Target, a bacterial stress responsive A/B barrel domain protein: MVNHIVLLKVRANVRPEVVEGLFGELEALRDKIPGITSFTGGPYSGPEGINKGFTHGFIMRFSDAGARDVYMDHPEHEVVKVRLREVLEAGPESLVAFDFEG

Starting binder, a 113-residue nanobody: QVQLVESGGGLVQPGRSLRLSCAASGYTLSDDRDAWYRQAPGKQRELVASISVTGKLKYADSVKGRFTISRDNGKNTVYLQMNSLKPEDTAVYYCNVFIWDYWGQGTQVTVSS

Structure prediction before any mutation:
Amino acid sequence: MVNHIVLLKVRANVRPEVVEGLFGELEALRDKIPGITSFTGGPYSGPEGINKGFTHGFIMRFSDAGARDVYMDHPEHEVVKVRLREVLEAGPESLVAFDFEG
Amino acid sequence: QVQLVESGGGLVQPGRSLRLSCAASGYTLSDDRDAWYRQAPGKQRELVASISVTGKLKYADSVKGRFTISRDNGKNTVYLQMNSLKPEDTAVYYCNVFIWDYWGQGTQVTVSS
Repeated sequence: MVNHIVLLKVRANVRPEVVEGLFGELEALRDKIPGITSFTGGPYSGPEGINKGFTHGFIMRFSDAGARDVYMDHPEHEVVKVRLREVLEAGPESLVAFDFEG
Repeated sequence: QVQLVESGGGLVQPGRSLRLSCAASGYTLSDDRDAWYRQAPGKQRELVASISVTGKLKYADSVKGRFTISRDNGKNTVYLQMNSLKPEDTAVYYCNVFIWDYWGQGTQVTVSS
């Protein structure tokens, strides 16, 4: 199992339903890309306030590293990633990914 | 701030080789699909070669067997090795990344006797 964690800095003027729609598109990739075993995501809701400006996050899980690599290059994933970029704060620091096995 | 800086262009005779480099700052090239494009005067910009996040390569038919794209993650640099150069390869060559759509300023390659 591979856990793919992504944190996002969504611009303040973006309505919540836009992000919900994009997360729905990410979840729907389970029907288009083999080896995605689970998806969950949502807005930051922690009590500590140490989110470092990241407003949303998701976890996508894969059966193995091979499945994660297929996802990384998949055209359907790249389309959604471009759409995510359009709602993020400017620059590549608005998206961070952290992968680990387990 | 993101910068992509191309280098290695120049004037060469047909049949010779050049190696182009695109060094990135403020951006990790291995997190994106990286590409070389070229544009000759009066023509549309065209894809020459690309390298995916996982290292899969793609080439325009006109350059297959002559050009090689590669990426050095330790140097955060993407290369285009251009062998057996022809006058038709004369163009400004640009480095690009797909997701964030950043472009360099370009480097001129001129192939003539």

The site was a mostly helical stretch of the target, including D69, M72, D73, E78, K81, V82, R85 and P92, with L88 and G91 in a loop. The nanobody's CDR2 sat by target D69 and D73, its CDR3 lay along E78 to P92, and its CDR1 reached E78 and P92. Numbering is sequential along each chain, so it may differ from antibody schemes.

All structures and all gains or losses in binding were computed, and none was checked by experiment. Each variant was made from and compared with the template, meaning the best design up to that point. Swaps always refer to binder residues.

The first variant was I99S in CDR3, where the isoleucine packed against target K81 and its backbone hydrogen-bonded to R85. Predicted affinity fell sharply, and the complex could not be modelled with confidence. Lysine and arginine have long hydrocarbon stems, and serine was probably too small and polar to cover them.

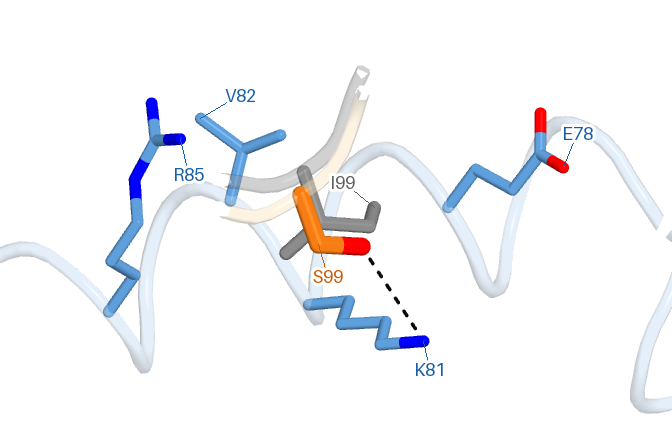
I99S near target E78, K81, V82 and R85, with the old side chain gray, the new one orange and target residues blue. The close-ups each come from a single predicted structure, whose polar contacts are dashed; the description keeps to bonds found in a majority of the models.

R33L+F98N changed a CDR1 arginine that formed a salt bridge with target E78 and a CDR3 phenylalanine that rested on E78 and V82. The pair ranked far worse, with no dependable binding geometry. A charge pair and a hydrophobic contact were given up together, and either could have been responsible.

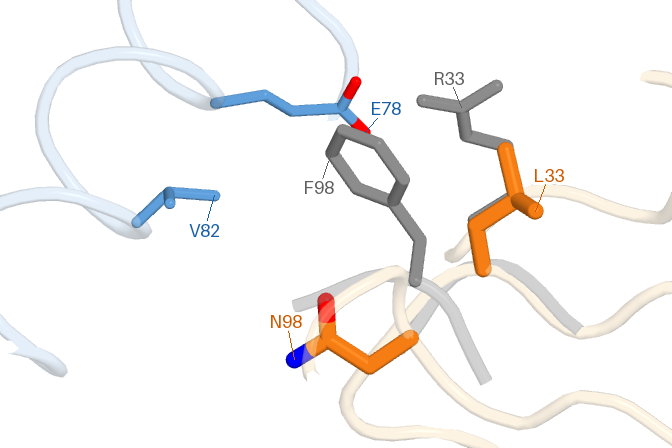
R33L+F98N laid onto the template's pose, with target E78 and V82.

F98Y+D101S added a hydroxyl to that same ring and replaced a CDR3 aspartate that only grazed target R85. Predicted affinity was much lower, and the nanobody's placement became uncertain. The hydroxyl may have fitted poorly near V82, or the aspartate may have helped through longer-range attraction to R85.

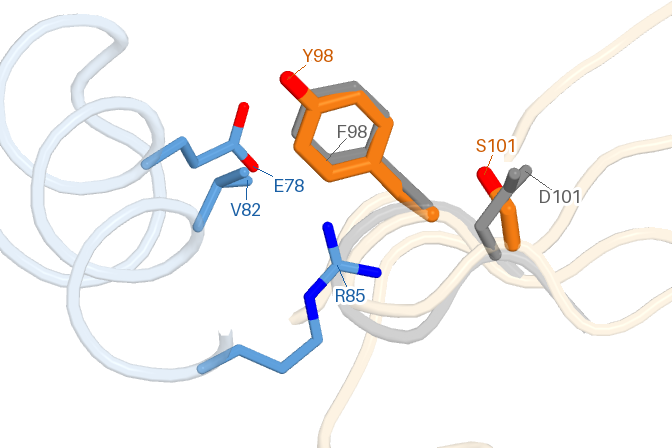
F98Y+D101S superimposed on the template's pose, beside target E78, V82 and R85.

In CDR1, G26L+Y27F altered a glycine that brushed target P92 and a tyrosine that packed on it. Predicted affinity was essentially unchanged, and the template stayed. F27 still lay against the proline and L26 hardly reached it, suggesting that the ring made this contact without needing its hydroxyl.

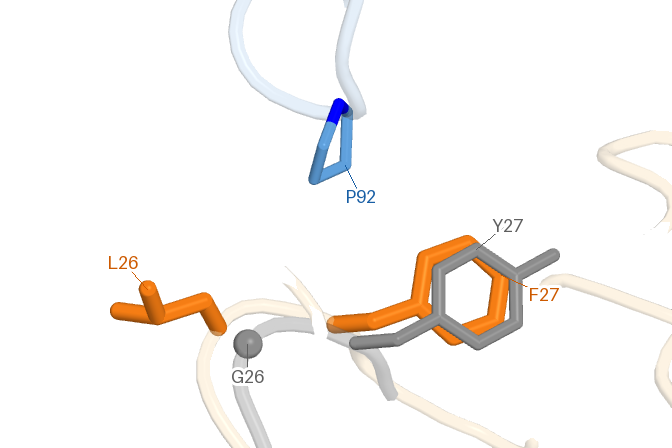
G26L+Y27F next to target P92.

I99P returned to the isoleucine that contacted target K81 and R85. It was computed to be strongly unfavorable and gave no trustworthy model of the complex. Proline restricts the backbone and has a compact side chain, so it may have both distorted the loop near R85 and left K81 uncovered.

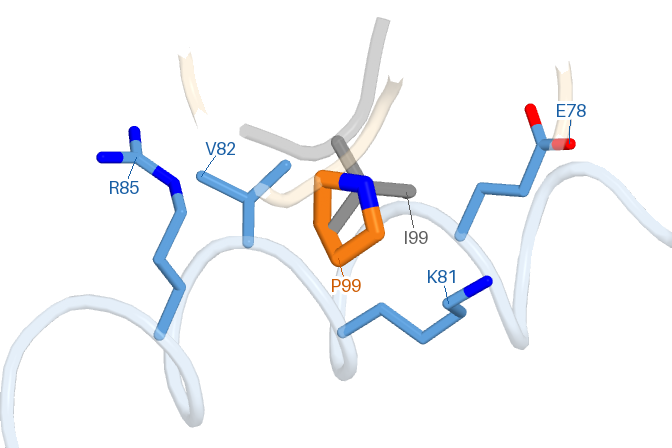
I99P with target E78, K81, V82 and R85.

D34N+I99L combined another swap of that isoleucine with one at a CDR1 aspartate that had no lasting target contact. It ranked about level with the template and was not adopted. N34 also stayed clear of the target, while L99 packed on K81 and R85 without the backbone hydrogen bond. A hydrophobic side chain of the same size apparently could stand in here.

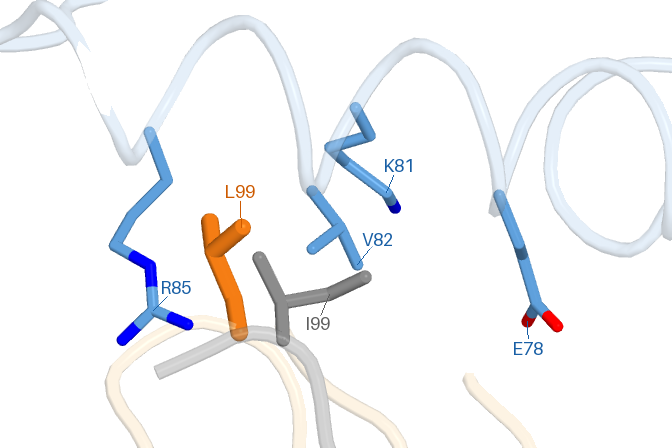
I99L among target E78, K81, V82 and R85.

R33I swapped only the arginine paired with target E78. Predicted affinity decreased steeply, and no reliable pose emerged. Isoleucine offers a glutamate neither charge nor hydrogen bonds, so the salt bridge looked like an important anchor. Its loss might have been enough to explain R33L+F98N too.

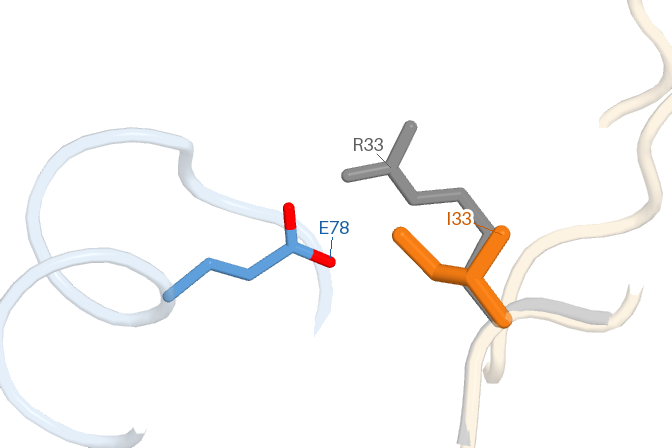
R33I placed on the template's pose, with target E78.

In CDR2, S52L+K56N replaced a serine hydrogen-bonded to target D73 and a lysine that made only glancing contact with it. This variant ranked far worse and could not be placed convincingly on the target. Leucine may have crowded D73, although the two swaps could not be judged separately.

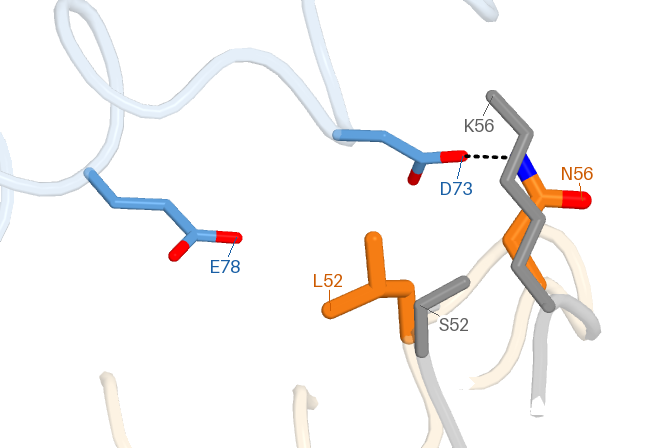
S52L+K56N beside target D73 and E78.

Y102K changed a CDR3 tyrosine that lightly touched target G91 and P92. Predicted affinity was lower, and the binding mode was left unresolved. Such a faint contact did not explain the result, though the ring might have supported the shape of CDR3.

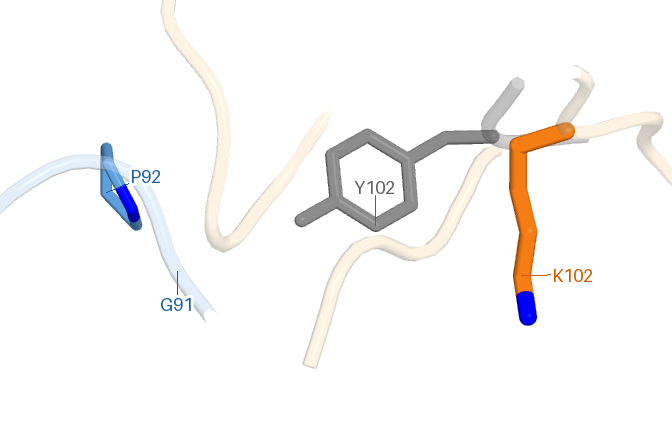
Y102K near target G91 and P92.

S52G removed the side chain that hydrogen-bonded to target D73. Predicted affinity rose, and this became the template. G52 itself scarcely met D73, but the backbone of binder V53 gained a hydrogen bond to it and binder K56 now packed against it. The extra room or flexibility probably let CDR2 settle around the aspartate, which was worth more than the serine's own bond.

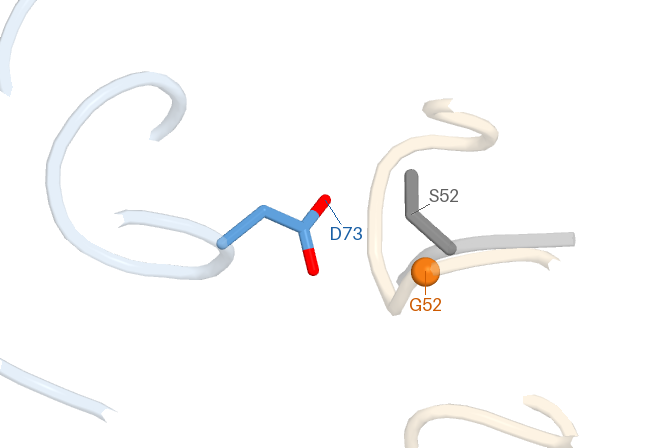
S52G with target D73.

K56S then shortened the lysine lying against target D73. Predicted affinity increased, and the swap joined S52G in the template. S56 kept the packing and hydrogen-bonded to D73 through both backbone and side chain. Elsewhere in the loop, the G55 backbone also bonded to D73, while T54 gained a bond to the target's D69 backbone and packing on M72.

Lysine might seem the natural partner for an aspartate, but this one had formed no salt bridge. A short hydroxyl side chain seemed better able to join the backbone groups cupping the carboxylate.

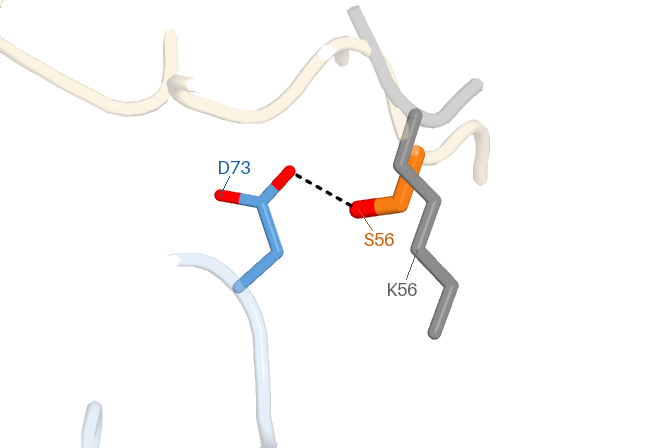
K56S against target D73.

W100L replaced the CDR3 tryptophan that spread across target R85, L88, G91 and P92. The swap was computed to be highly unfavorable, with leucine retaining only P92. Binder D32 gained a salt bridge to target K81, F98 shifted from E78 to K81, and the backbone bond to R85 passed from I99 to F98. Those new contacts apparently could not make up for the broad indole surface.

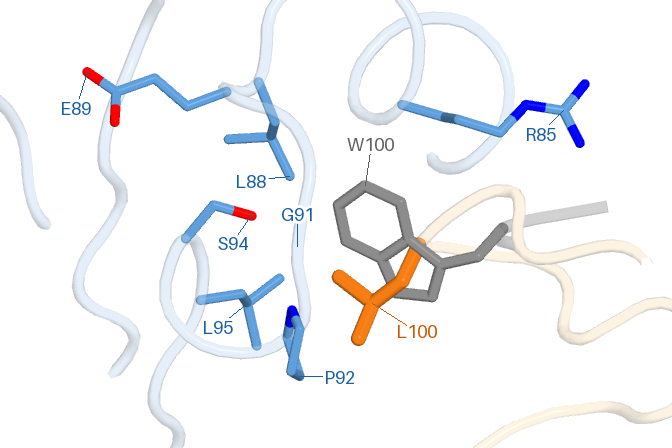
W100L with target R85, L88, E89, G91, P92, S94 and L95.

G52Y put an aromatic ring in place of the glycine that just skirted target D73. It ranked far below the template, with no well-defined complex. If CDR2 needed to approach D73 closely, tyrosine would have been in the way.

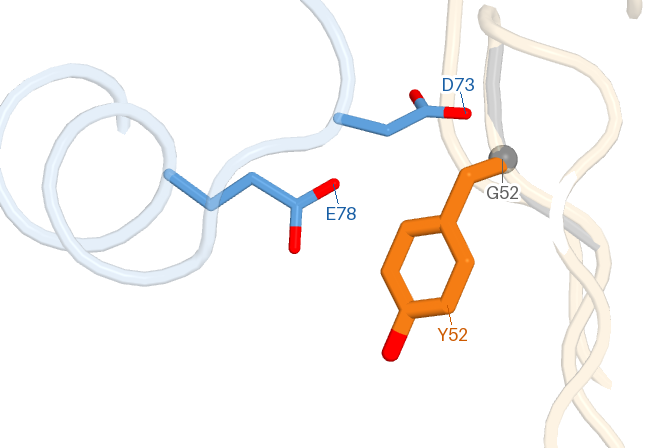
G52Y overlaid on the template's pose, near target D73 and E78.

F98I swapped the phenylalanine resting on target E78 and V82. Predicted affinity fell. I98 made no persistent contact, although binder I99 picked up V82 and binder D32 paired with K81. Isoleucine is hydrophobic, but it branches right beside the backbone, and that shape probably reached this patch poorly.

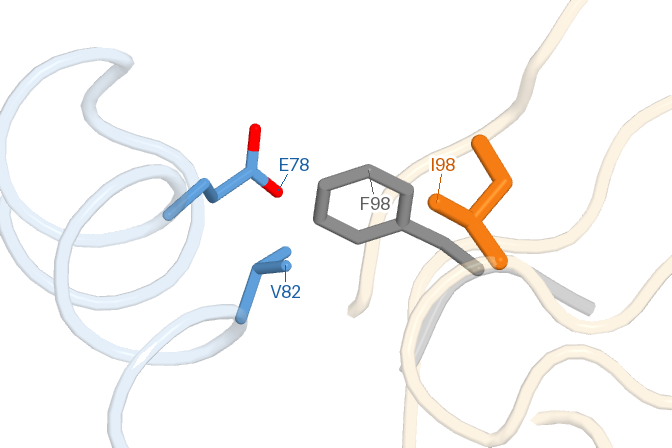
F98I beside target E78 and V82.

G52D gave the glycine at the edge of target D73 an acidic side chain. Predicted affinity was far lower, and the modelling settled on no credible arrangement. Crowding was again a likely cause, perhaps compounded by repulsion from D73 and E78.

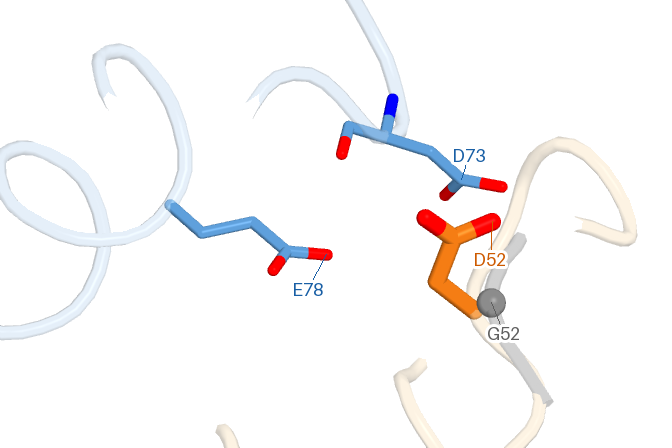
G52D set onto the template's pose, with target D73 and E78.

T54A+F98L edited both CDR2 and CDR3. The threonine packed on target D69 and M72 and hydrogen-bonded to D73 and the D69 backbone, while the phenylalanine covered E78 and V82. Predicted affinity was higher, so both swaps went into the template.

A54 kept its packing on D69 and its backbone bond to D73, but lost M72 and the hydroxyl's bonds. L98 held both E78 and V82, which isoleucine had not, perhaps because leucine, like phenylalanine, branches one carbon farther out. The contact changes did not account for the gain, and neither swap was tested alone, so neither could take the credit.

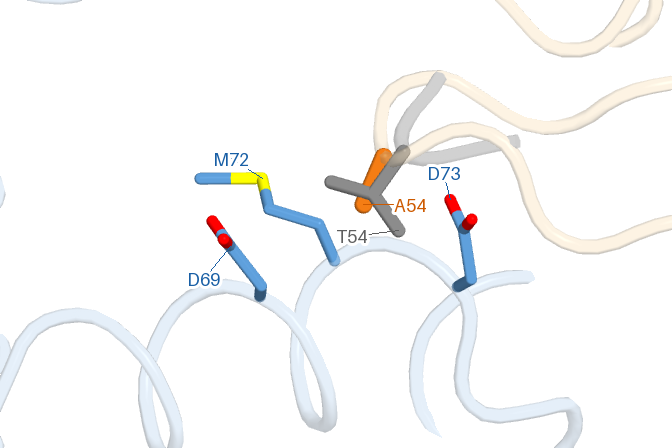
T54A with target D69, M72 and D73.

S56Y+I99V changed the serine bonded to target D73 and the isoleucine that by now packed on both K81 and R85. The combination ranked much worse. Y56 kept the backbone bond and packing at D73 and reached target V70, but lost the side-chain hydrogen bond. V99 preserved the isoleucine's contacts. That made position 56 the more obvious suspect, though valine's smaller surface could also have mattered.

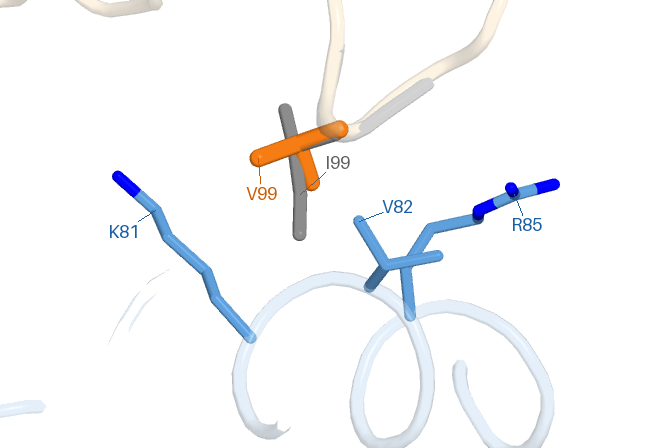
I99V next to target K81, V82 and R85.

A54L enlarged the alanine that touched target D69 and bonded to D73 through its backbone. Predicted affinity decreased greatly. L54 kept those contacts and added M72, while binder D32 paired with K81 and the L98 backbone bonded to R85. However, binder W100 no longer packed on R85. The added bulk may have nudged the whole nanobody, costing a valuable contact in another loop.

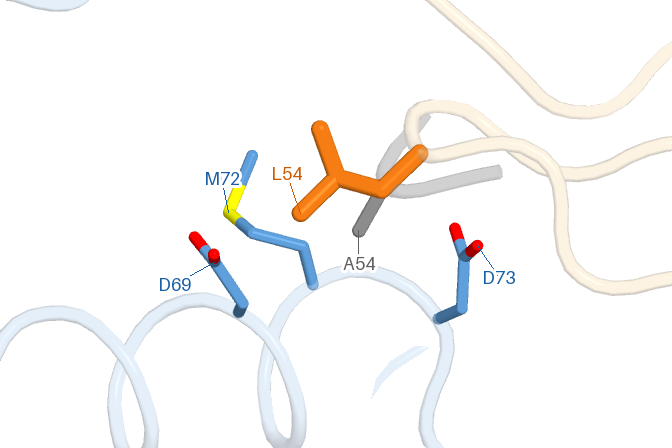
A54L beside target D69, M72 and D73.

R33N replaced the arginine that both packed on target E78 and formed a salt bridge with it. Predicted affinity fell a long way. N33 managed a neutral hydrogen bond to E78 and the L98 backbone gained one to R85, but binder I99 lost its packing on R85. Taken with R33I, this suggested that the position needed arginine's charge, its reach, or both.

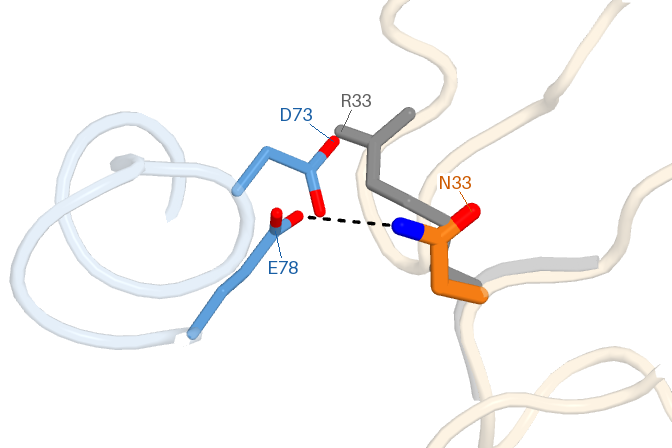
R33N with target D73 and E78.

The best design overall carried S52G+T54A+K56S+F98L. It ranked far better than the starting nanobody, although its modelled interface was only moderately confident.

Final binder: QVQLVESGGGLVQPGRSLRLSCAASGYTLSDDRDAWYRQAPGKQRELVASIGVAGSLKYADSVKGRFTISRDNGKNTVYLQMNSLKPEDTAVYYCNVLIWDYWGQGTQVTVSS

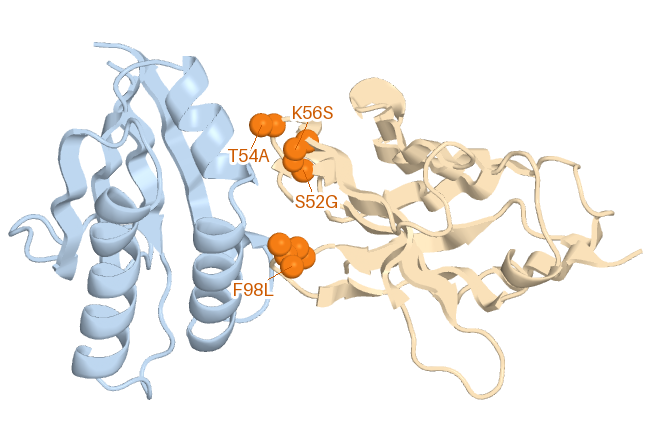
The whole final complex, with the target pale blue, the binder pale orange and side chains that differ from the start as orange spheres.

For this target, the predictions favored a compact CDR2 wrapped around D73, with backbone hydrogen bonds from binder positions 53 to 56. That meant glycine at 52, a small residue such as alanine at 54, and serine at 56 to add a side-chain bond. Target E78 was best served by a long, positively charged arginine at binder position 33.

The rest of the site called for well-shaped hydrophobic side chains: leucine or phenylalanine at 98 over target E78 and V82, isoleucine or possibly leucine at 99 along K81 and R85, and tryptophan at 100 across R85, L88, G91 and P92. Either aromatic ring tried at 27 suited P92, and tyrosine was preferred to lysine at 102. The predictions argued against bulk at 52 or 54, an acid at 52, a neutral residue at 33, isoleucine at 98, serine or proline at 99, and shrinking W100.